User: The target is elongation factor 1-beta from the Asgard group of archaea, possibly just one domain of it.
Target sequence: MGDKRLMAIMKVLPEGTEVDLDKLQENIIKSLPDKFEVIKETFKREYVAFGLEALQFRVFCPDYEGITDELEDLLNKIPNVQRSEMLMMSVTKL
Starting nanobody, the first reference: QVQLQESGGGLVQAGGSLRLSCAASGSSEPIDGMGWYRQAPGKQREFVAISVDDKPHHAGSVKGRFTISRDNAKNTVYLQMNSLEPEDTAVYYCNVFTEDGFYWGQGTQVTVSA

Modelled complex:
């Protein structure tokens, strides 16, 4: 019987074009509790509009009810985050 | 190989409701999750909702308006869509995943008029 984890692809939209995305990336990694395993190598930038870029990344999450709400809440509370979106969620084995 | 049959799309006025259905058949592996994605014109496909081990998960943009549910006896997933807005207009795709990968439906059009 193997353990299962959820894998999410998250998109984080900064509050404005002046937000330093490298610092925001570092803050995301530092702010999330250990149960969220951010895959640092998957960070990328996506052009949105009017010079604004969003960060995307993959993260492993434990599989329990409410975990997606918890993750979005945590990301939304990070300074300079306008909002976060979950682009994908799948199941993976450890 | 999994075969997916989607239904329930259509045209509805803003503020209205629709219920999407997707029945899965032909899987020899347990189905770990069933869900919905959508693609609006000119946009990439985006996550809407998924049911994993009967635990619902919704994208923040639809939370409180859309509800995913699953009937395991029929291998069928539903998406109840309430308080529809023109921005919800898209092709909605059923998605099923097993240990072997993802399977996609053909899509059903949802159009929300002002």
């Amino acid at each position: 019987m193997g353990d299962k984890r959820l894998m999410a692809i998250m998109k984080v939209l900064p509050e404005g074009t002046e937000v330093d995305l490298d610092k925001l990336q570092e803050n995301i990694i530092k702010s999330l509790p250990d149960k969220f395993e951010v895959i640092k190598e998957t960070f990328k930038r996506e052009y949105v509009a009017f010079g604004l870029e969003a960060l995307q990344f993959r993260v492993f999450c434990p599989d329990y009810e409410g975990i997606t709400d918890e993750l979005e809440d945590l990301l939304n509370k990070i300074p300079n985050v306008q909002r976060s979106e979950m682009l994908m969620m799948s199941v993976t084995k450890l | 190989q999994v075969q997916l049959q989607e239904s329930g799309g259509g045209l509805v006025q803003a503020g209205g409701s629709l219920r999407l259905s997707c029945a899965a058949s032909g899987s020899s592996e347990p189905i770990d999750g069933m869900g919905w994605y959508r693609q609006a014109p000119g946009k990439q496909r985006e996550f809407v909702a998924i049911s994993v081990d009967d635990k619902p998960h919704h994208a923040g943009s639809v939370k409180g308006r859309f509800t995913i549910s699953r009937d395991n006896a029929k291998n069928t997933v539903y998406l109840q869509m309430n308080s529809l807005e023109p921005e919800d207009t898209a092709v909605y795709y059923c998605n099923v995943f097993t240990e072997d990968g993802f399977y996609w439906g053909q899509g059903t059009q949802v159009t929300v008029s002002a």
Structures and binding changes alike are computed, not measured: each change reflects how a structure prediction model scores that variant's interface, and whether any of these designs really binds is unknown. Numbers run sequentially along each chain. After H57Y in CDR2, how well does this binder bind?

Reply: Probably less well than before, by the prediction. In the reference, the binder's H57 sits against the target's L6, T68 and M89. The model finds no reliable placement for Y57, so its new contacts can't be read. Tyrosine is larger than histidine, and may fit this spot poorly. The reference stays as it is.

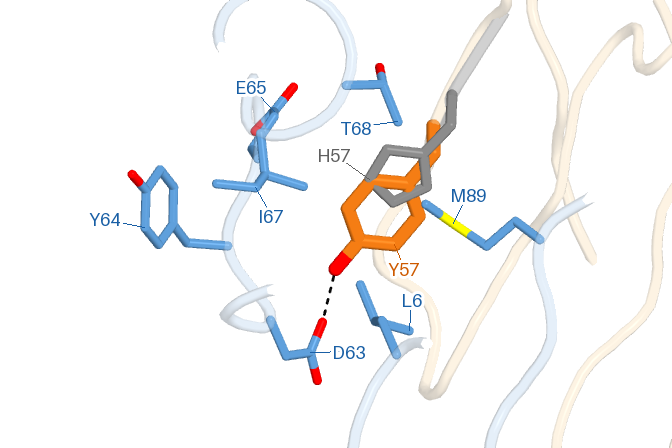
H57Y, with the old side chain in gray, the new one in orange and target residues including L6, T68 and M89 in blue. Here and below, any dashes link polar atoms that lie close in one sampled model; the discussion ignores those that don't recur across predictions.

User: True or false: V52A, also in CDR2, strengthens binding to the target.

Reply: False; predicted binding gets weaker. V52 rests on the target's V91, one hydrophobic side chain against another. The pose of A52 is too uncertain to interpret, but alanine is smaller and has less surface to offer V91, which may be the cost. V52 stays.

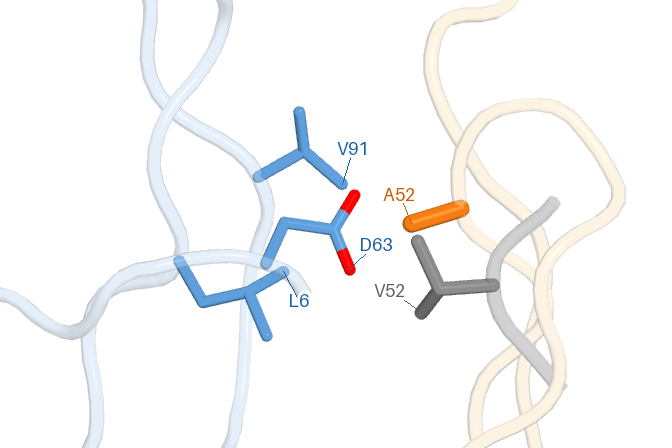
V52A, shown with target residues L6, D63 and V91.

User: Could you give me your verdict on I50K: a help, a hindrance, or neither for binding the target?

Reply: A hindrance, the model expects. I50, another CDR2 residue, packs against the target's M89. Lysine's placement isn't dependable, so there is no new contact to describe. A plausible reason is that a charged side chain suits a greasy methionine less well than isoleucine does. The reference keeps I50.

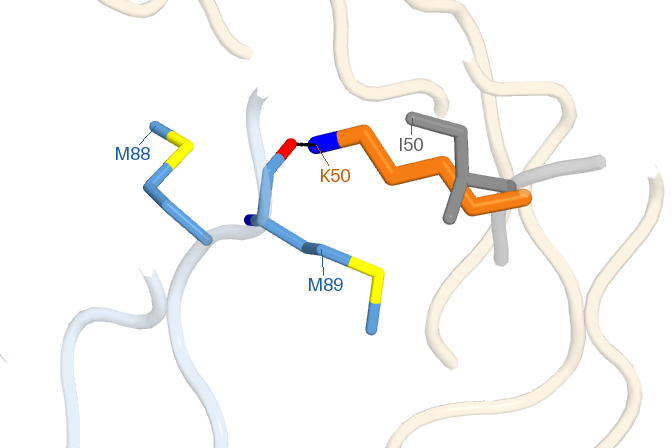
I50K, shown with target residues M88 and M89.

User: Now CDR3. With the F97Q variant, does the binder become less sticky toward the target?

Reply: No, it becomes much stickier, according to the prediction. F97 lies against the target's S90 and V91. Q97 gives up the S90 contact but still touches V91, and its side chain adds a hydrogen bond to V91's backbone. The binder's D32 also comes to rest on V91. Glutamine's polar end probably suits the exposed strand backbone in a way phenylalanine can't. Q97 joins the reference.

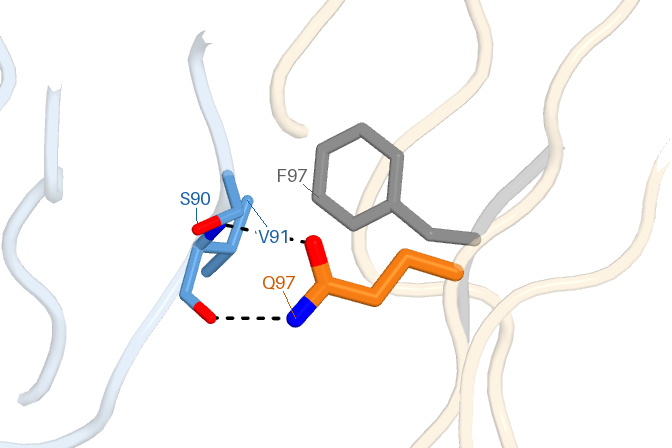
F97Q, shown with target residues S90 and V91.

User: With Q97 in place, try two swaps together, K55L/F102N. How well does this binder bind?

Reply: Probably less well than before, on the model's reckoning. K55 in CDR2 makes a salt bridge with the target's D63; L55 only leans on D63, Y64 and E65. F102 in CDR3 packs against M88 and S90, while N102 has no lasting contact with the target. Q97 also shifts its hydrogen bond from V91's backbone to M89's. Losing a charge pair and an aromatic contact could both hurt, but this variant can't separate them. Neither swap is kept.

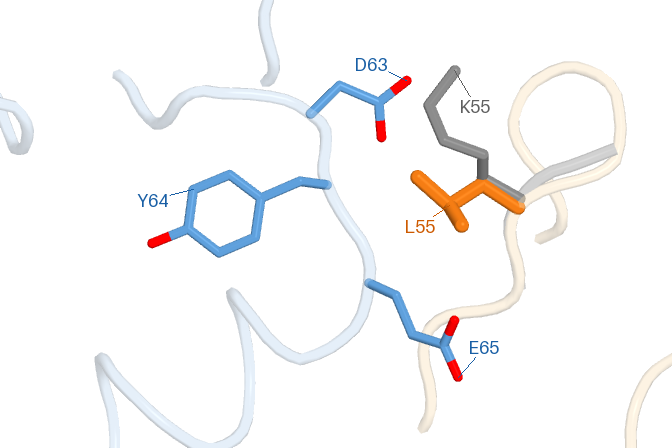
The K55L swap, shown with target residues D63, Y64 and E65.

User: True or false: D32T/G33A, both in CDR1, strengthens binding to the target.

Reply: False; predicted binding is essentially unchanged. D32 has a salt bridge with the target's K4 and touches V91. T32 comes only loosely near K4, and A33 just grazes V91, where G33 had no steady contact. Elsewhere, the binder's Q44 picks up a hydrogen bond to K11, which may help offset the lost charge pair. The reference keeps D32 and G33.

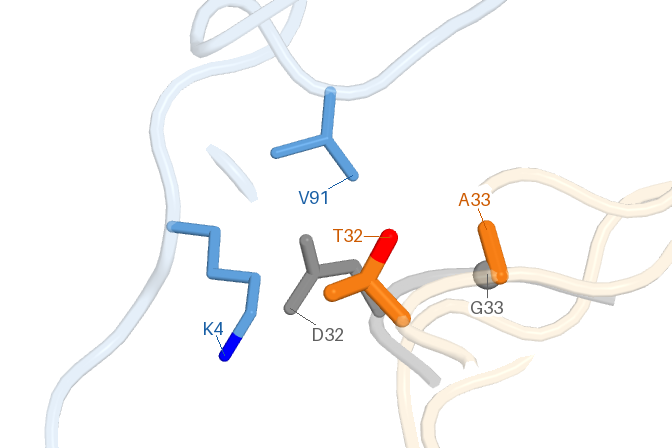
D32T/G33A, shown with target residues K4 and V91.

User: And D32L alone: a help, a hindrance, or neither?

Reply: Neither, really, in the model's view. Leucine gives up the salt bridge with the target's K4 but keeps the contact with V91. That hydrophobic contact may make up for the missing charge. Either way, the salt bridge at position 32 looks dispensable. D32 remains in the reference.

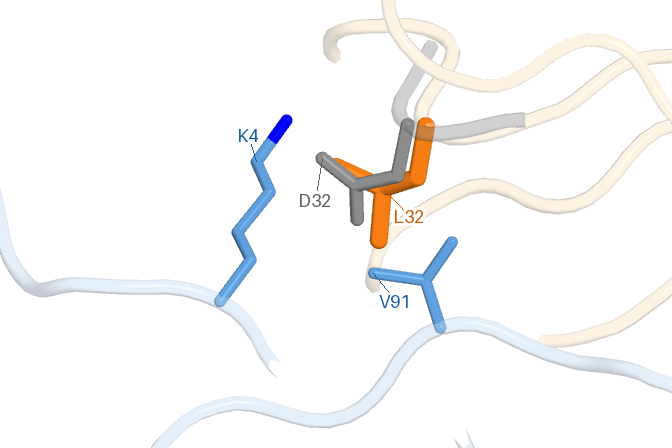
D32L, shown with target residues K4 and V91.

User: With the G33W variant, does the binder become less sticky toward the target?

Reply: Yes, far less sticky, by the prediction, even though W33 gains a contact with the target's V91. Around it, D32 loses both K4 and V91, and V52 loses its contact with D63. Tryptophan is very bulky where glycine has no side chain at all, so it probably crowds out its neighbors. G33 stays.

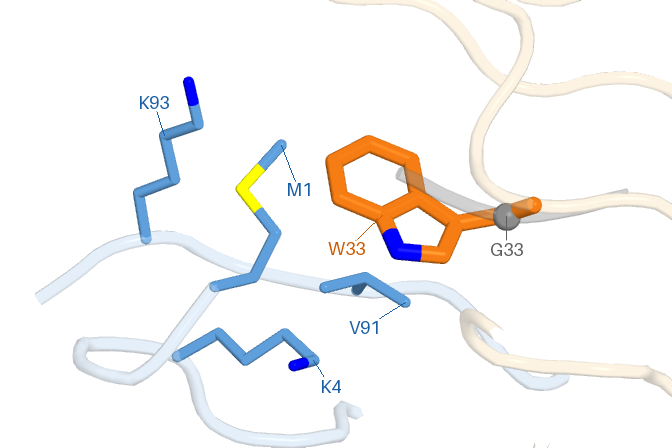
G33W, shown with target residues M1, K4, V91 and K93.

User: Next, a CDR3 pair, T98I/G101T. How well does this binder bind?

Reply: Probably better than before, the model suggests. The contacts don't say why: neither position has a steady contact with the target, before or after. An effect on the shape of the CDR3 loop is possible, but nothing here shows it, nor which swap matters. Both I98 and T101 enter the reference, alongside Q97.

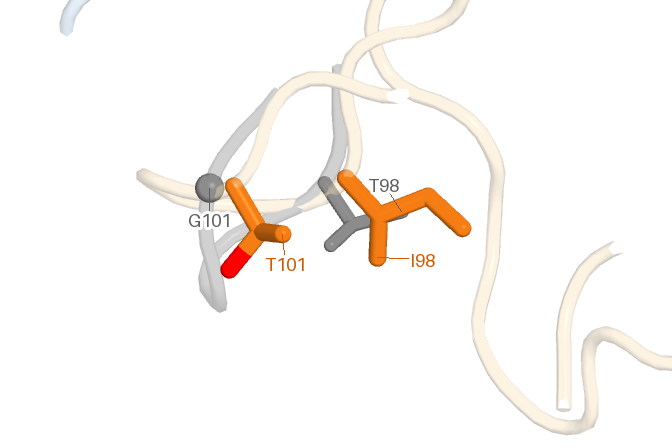
T98I/G101T, where no target residue is close enough to be drawn.

User: True or false: E99N strengthens binding to the target.

Reply: False; binding is predicted to hold about level. E99 in CDR3 forms a salt bridge with the target's K93, and N99 replaces it with a hydrogen bond to the same lysine. Keeping a polar partner for K93 may be enough here. The K55 contact with E65 disappears, with no evident penalty. E99 is retained.

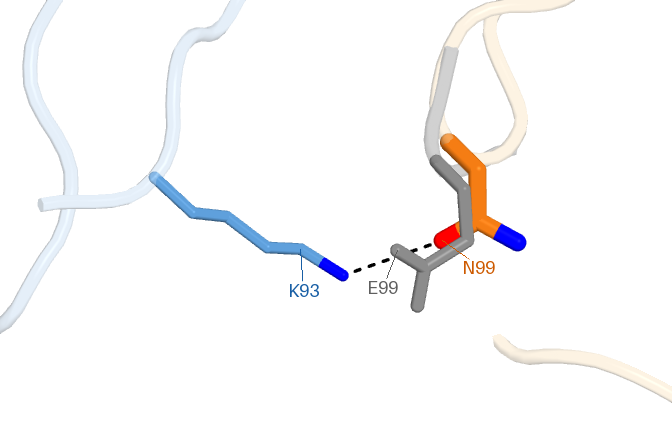
E99N, shown with target residue K93.

User: What is your verdict on A59N, at the end of CDR2: a help, a hindrance, or neither?

Reply: Neither, as far as the model can tell. A59 only grazes the target's E72. N59 reaches M86 and forms a hydrogen bond to its backbone, yet the prediction barely moves. The contacts alone would suggest a gain, so they don't explain the result. The reference keeps A59.

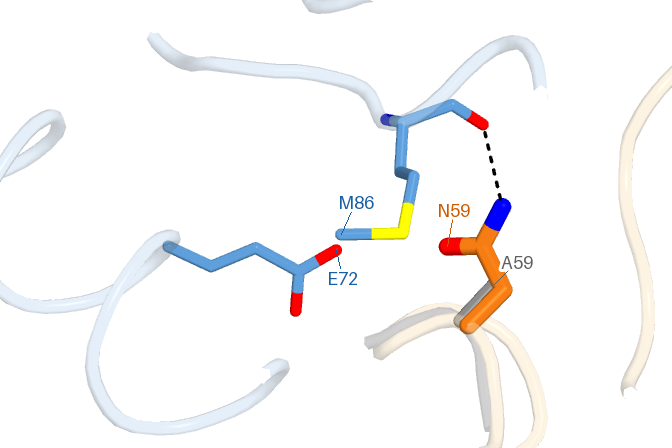
A59N, shown with target residues E72 and M86.

User: With the D53K/Q97E variant, does the binder become less sticky toward the target?

Reply: Yes, much less sticky, the model predicts. D53 in CDR2 has a salt bridge with the target's K4, though it also sits near the like-charged D63. K53 ends up loosely beside K4, positive near positive, which is a likely cost. E97 keeps Q97's contacts with V91 and adds S90, so its contacts show no loss. Still, the swaps came together and the blame can't be assigned. Both are dropped.

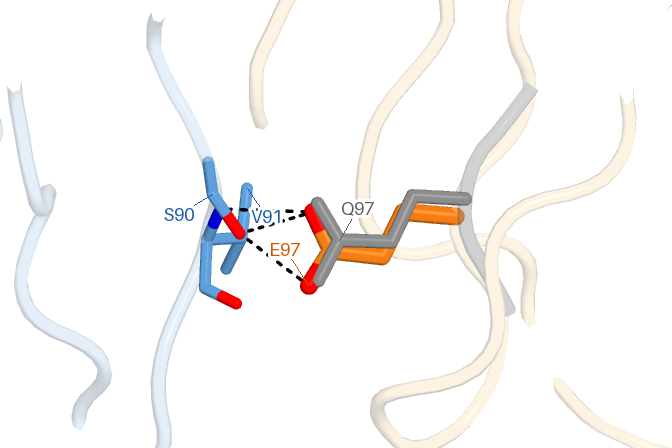
The Q97E swap, shown with target residues S90 and V91.

User: How well does the binder bind after H57Y/Q97F?

Reply: Probably far less well than before, by the model's estimate. H57 touches L6, Y64, T68 and M89 and hydrogen-bonds to D63; Q97 holds V91 by contact and a backbone hydrogen bond. Neither new aromatic gets a trustworthy placement. Phenylalanine can't make glutamine's side-chain hydrogen bond, and H57Y was also unfavorable alone in the starting design, but their shares here are unknown. H57 and Q97 stay.

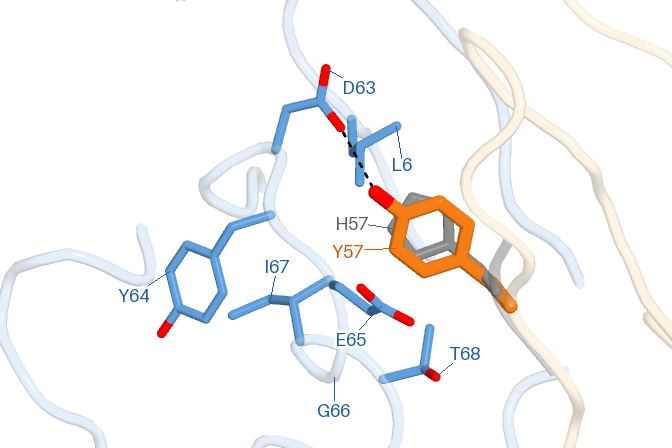
The H57Y swap, shown with target residues including L6, D63, Y64 and T68.

User: True or false: K55S strengthens binding to the target.

Reply: False; binding is predicted to weaken. K55 pairs its charge with the target's D63, hydrogen-bonds to D63's backbone and lies along E65. S55 keeps only a hydrogen bond to D63. Serine is short and uncharged, so it probably can't replace lysine's reach and charge beside this acidic patch. K55 is kept.

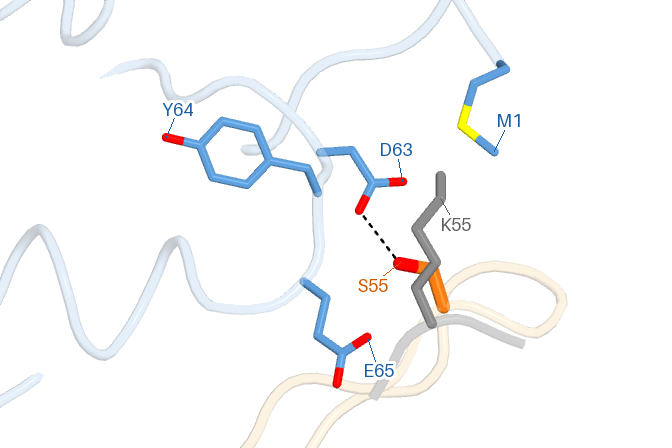
K55S, shown with target residues M1, D63, Y64 and E65.

User: And H57R/H58S, neighbors in CDR2: a help, a hindrance, or neither?

Reply: A hindrance, and a large one by the prediction. R57 gains a salt bridge with the target's D63 but loses L6, T68 and M89, while K55 loses its own salt bridge with D63. Two positive side chains may be competing for one acid. S58 keeps the backbone hydrogen bond to T68 that H58 had, though the pair can't show whether H58S is harmless. The reference is unchanged.

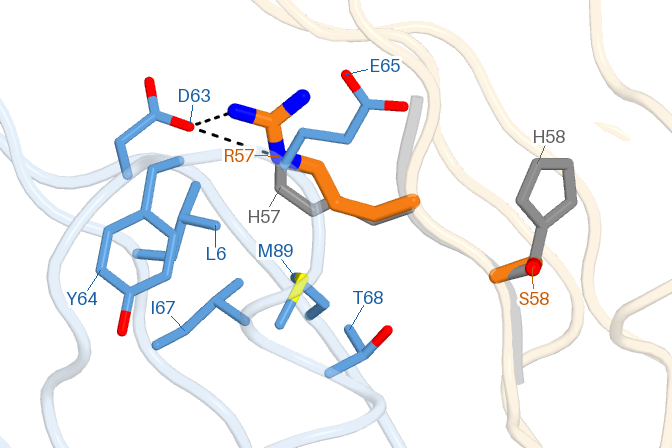
H57R/H58S, shown with target residues including L6, D63, T68 and M89.

User: With the P56A variant, does the binder become less sticky toward the target?

Reply: No, it is predicted to become stickier. P56 in CDR2 packs on the target's E65, which A56 only grazes. K55 moves onto Y64, giving up its salt bridge with D63. On paper that is a net loss of contacts, so they don't account for the gain; alanine may let the loop settle differently. A56 joins the reference.

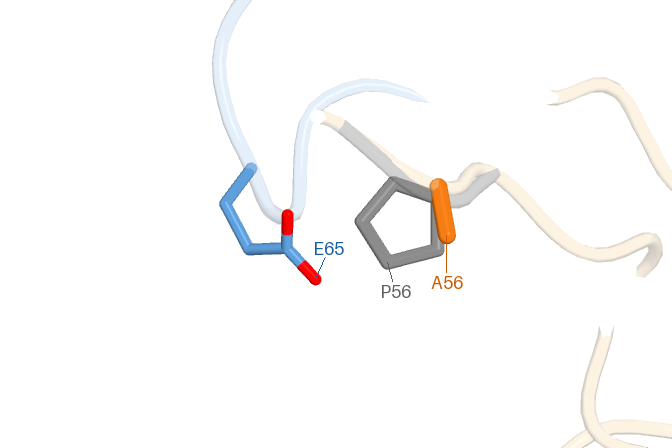
P56A, shown with target residue E65.

User: Where does that leave the best design?

Reply: It is the starting nanobody with F97Q, T98I, G101T and P56A, and it is predicted to bind far better than the start.
Final sequence: QVQLQESGGGLVQAGGSLRLSCAASGSSEPIDGMGWYRQAPGKQREFVAISVDDKAHHAGSVKGRFTISRDNAKNTVYLQMNSLEPEDTAVYYCNVQIEDTFYWGQGTQVTVSA

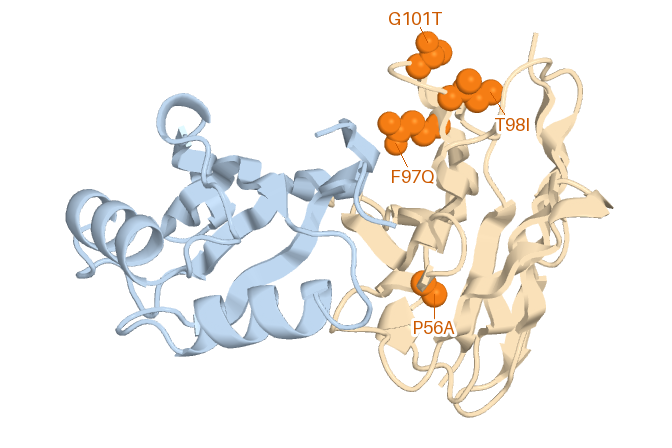
The whole final complex, with the target in pale blue, the binder in pale orange and the side chains that differ from the start as orange spheres.

User: So what does this target want from a binder?

Reply: The predictions favor a hydrophobic core over the target's M86 to V91 strand. I50 and V52 should stay hydrophobic and well sized: lysine at 50 and alanine at 52 both look costly. Y37 and F47 also pack there, though neither was varied. F102 probably belongs with them, but its only swap came with K55L.

At the strand's edge, position 97 favors a neutral polar side chain that can bond to V91's backbone. Glutamine beats phenylalanine; glutamate was seen only alongside D53K.

Around D63, keep lysine at 55, since serine weakens the prediction, but its salt bridge isn't essential: the final design lacks it. H57 fits among L6, T68 and M89, and tyrosine does worse there; arginine was tried only with H58S. An acid at 53 suits K4, with the same caution about paired swaps.

Positions 32, 59 and 99 tolerate the changes tried. Avoid tryptophan at 33, and prefer alanine to proline at 56. The gain from I98 and T101 is a reminder that residues without target contacts can matter too, for reasons the contacts don't reveal.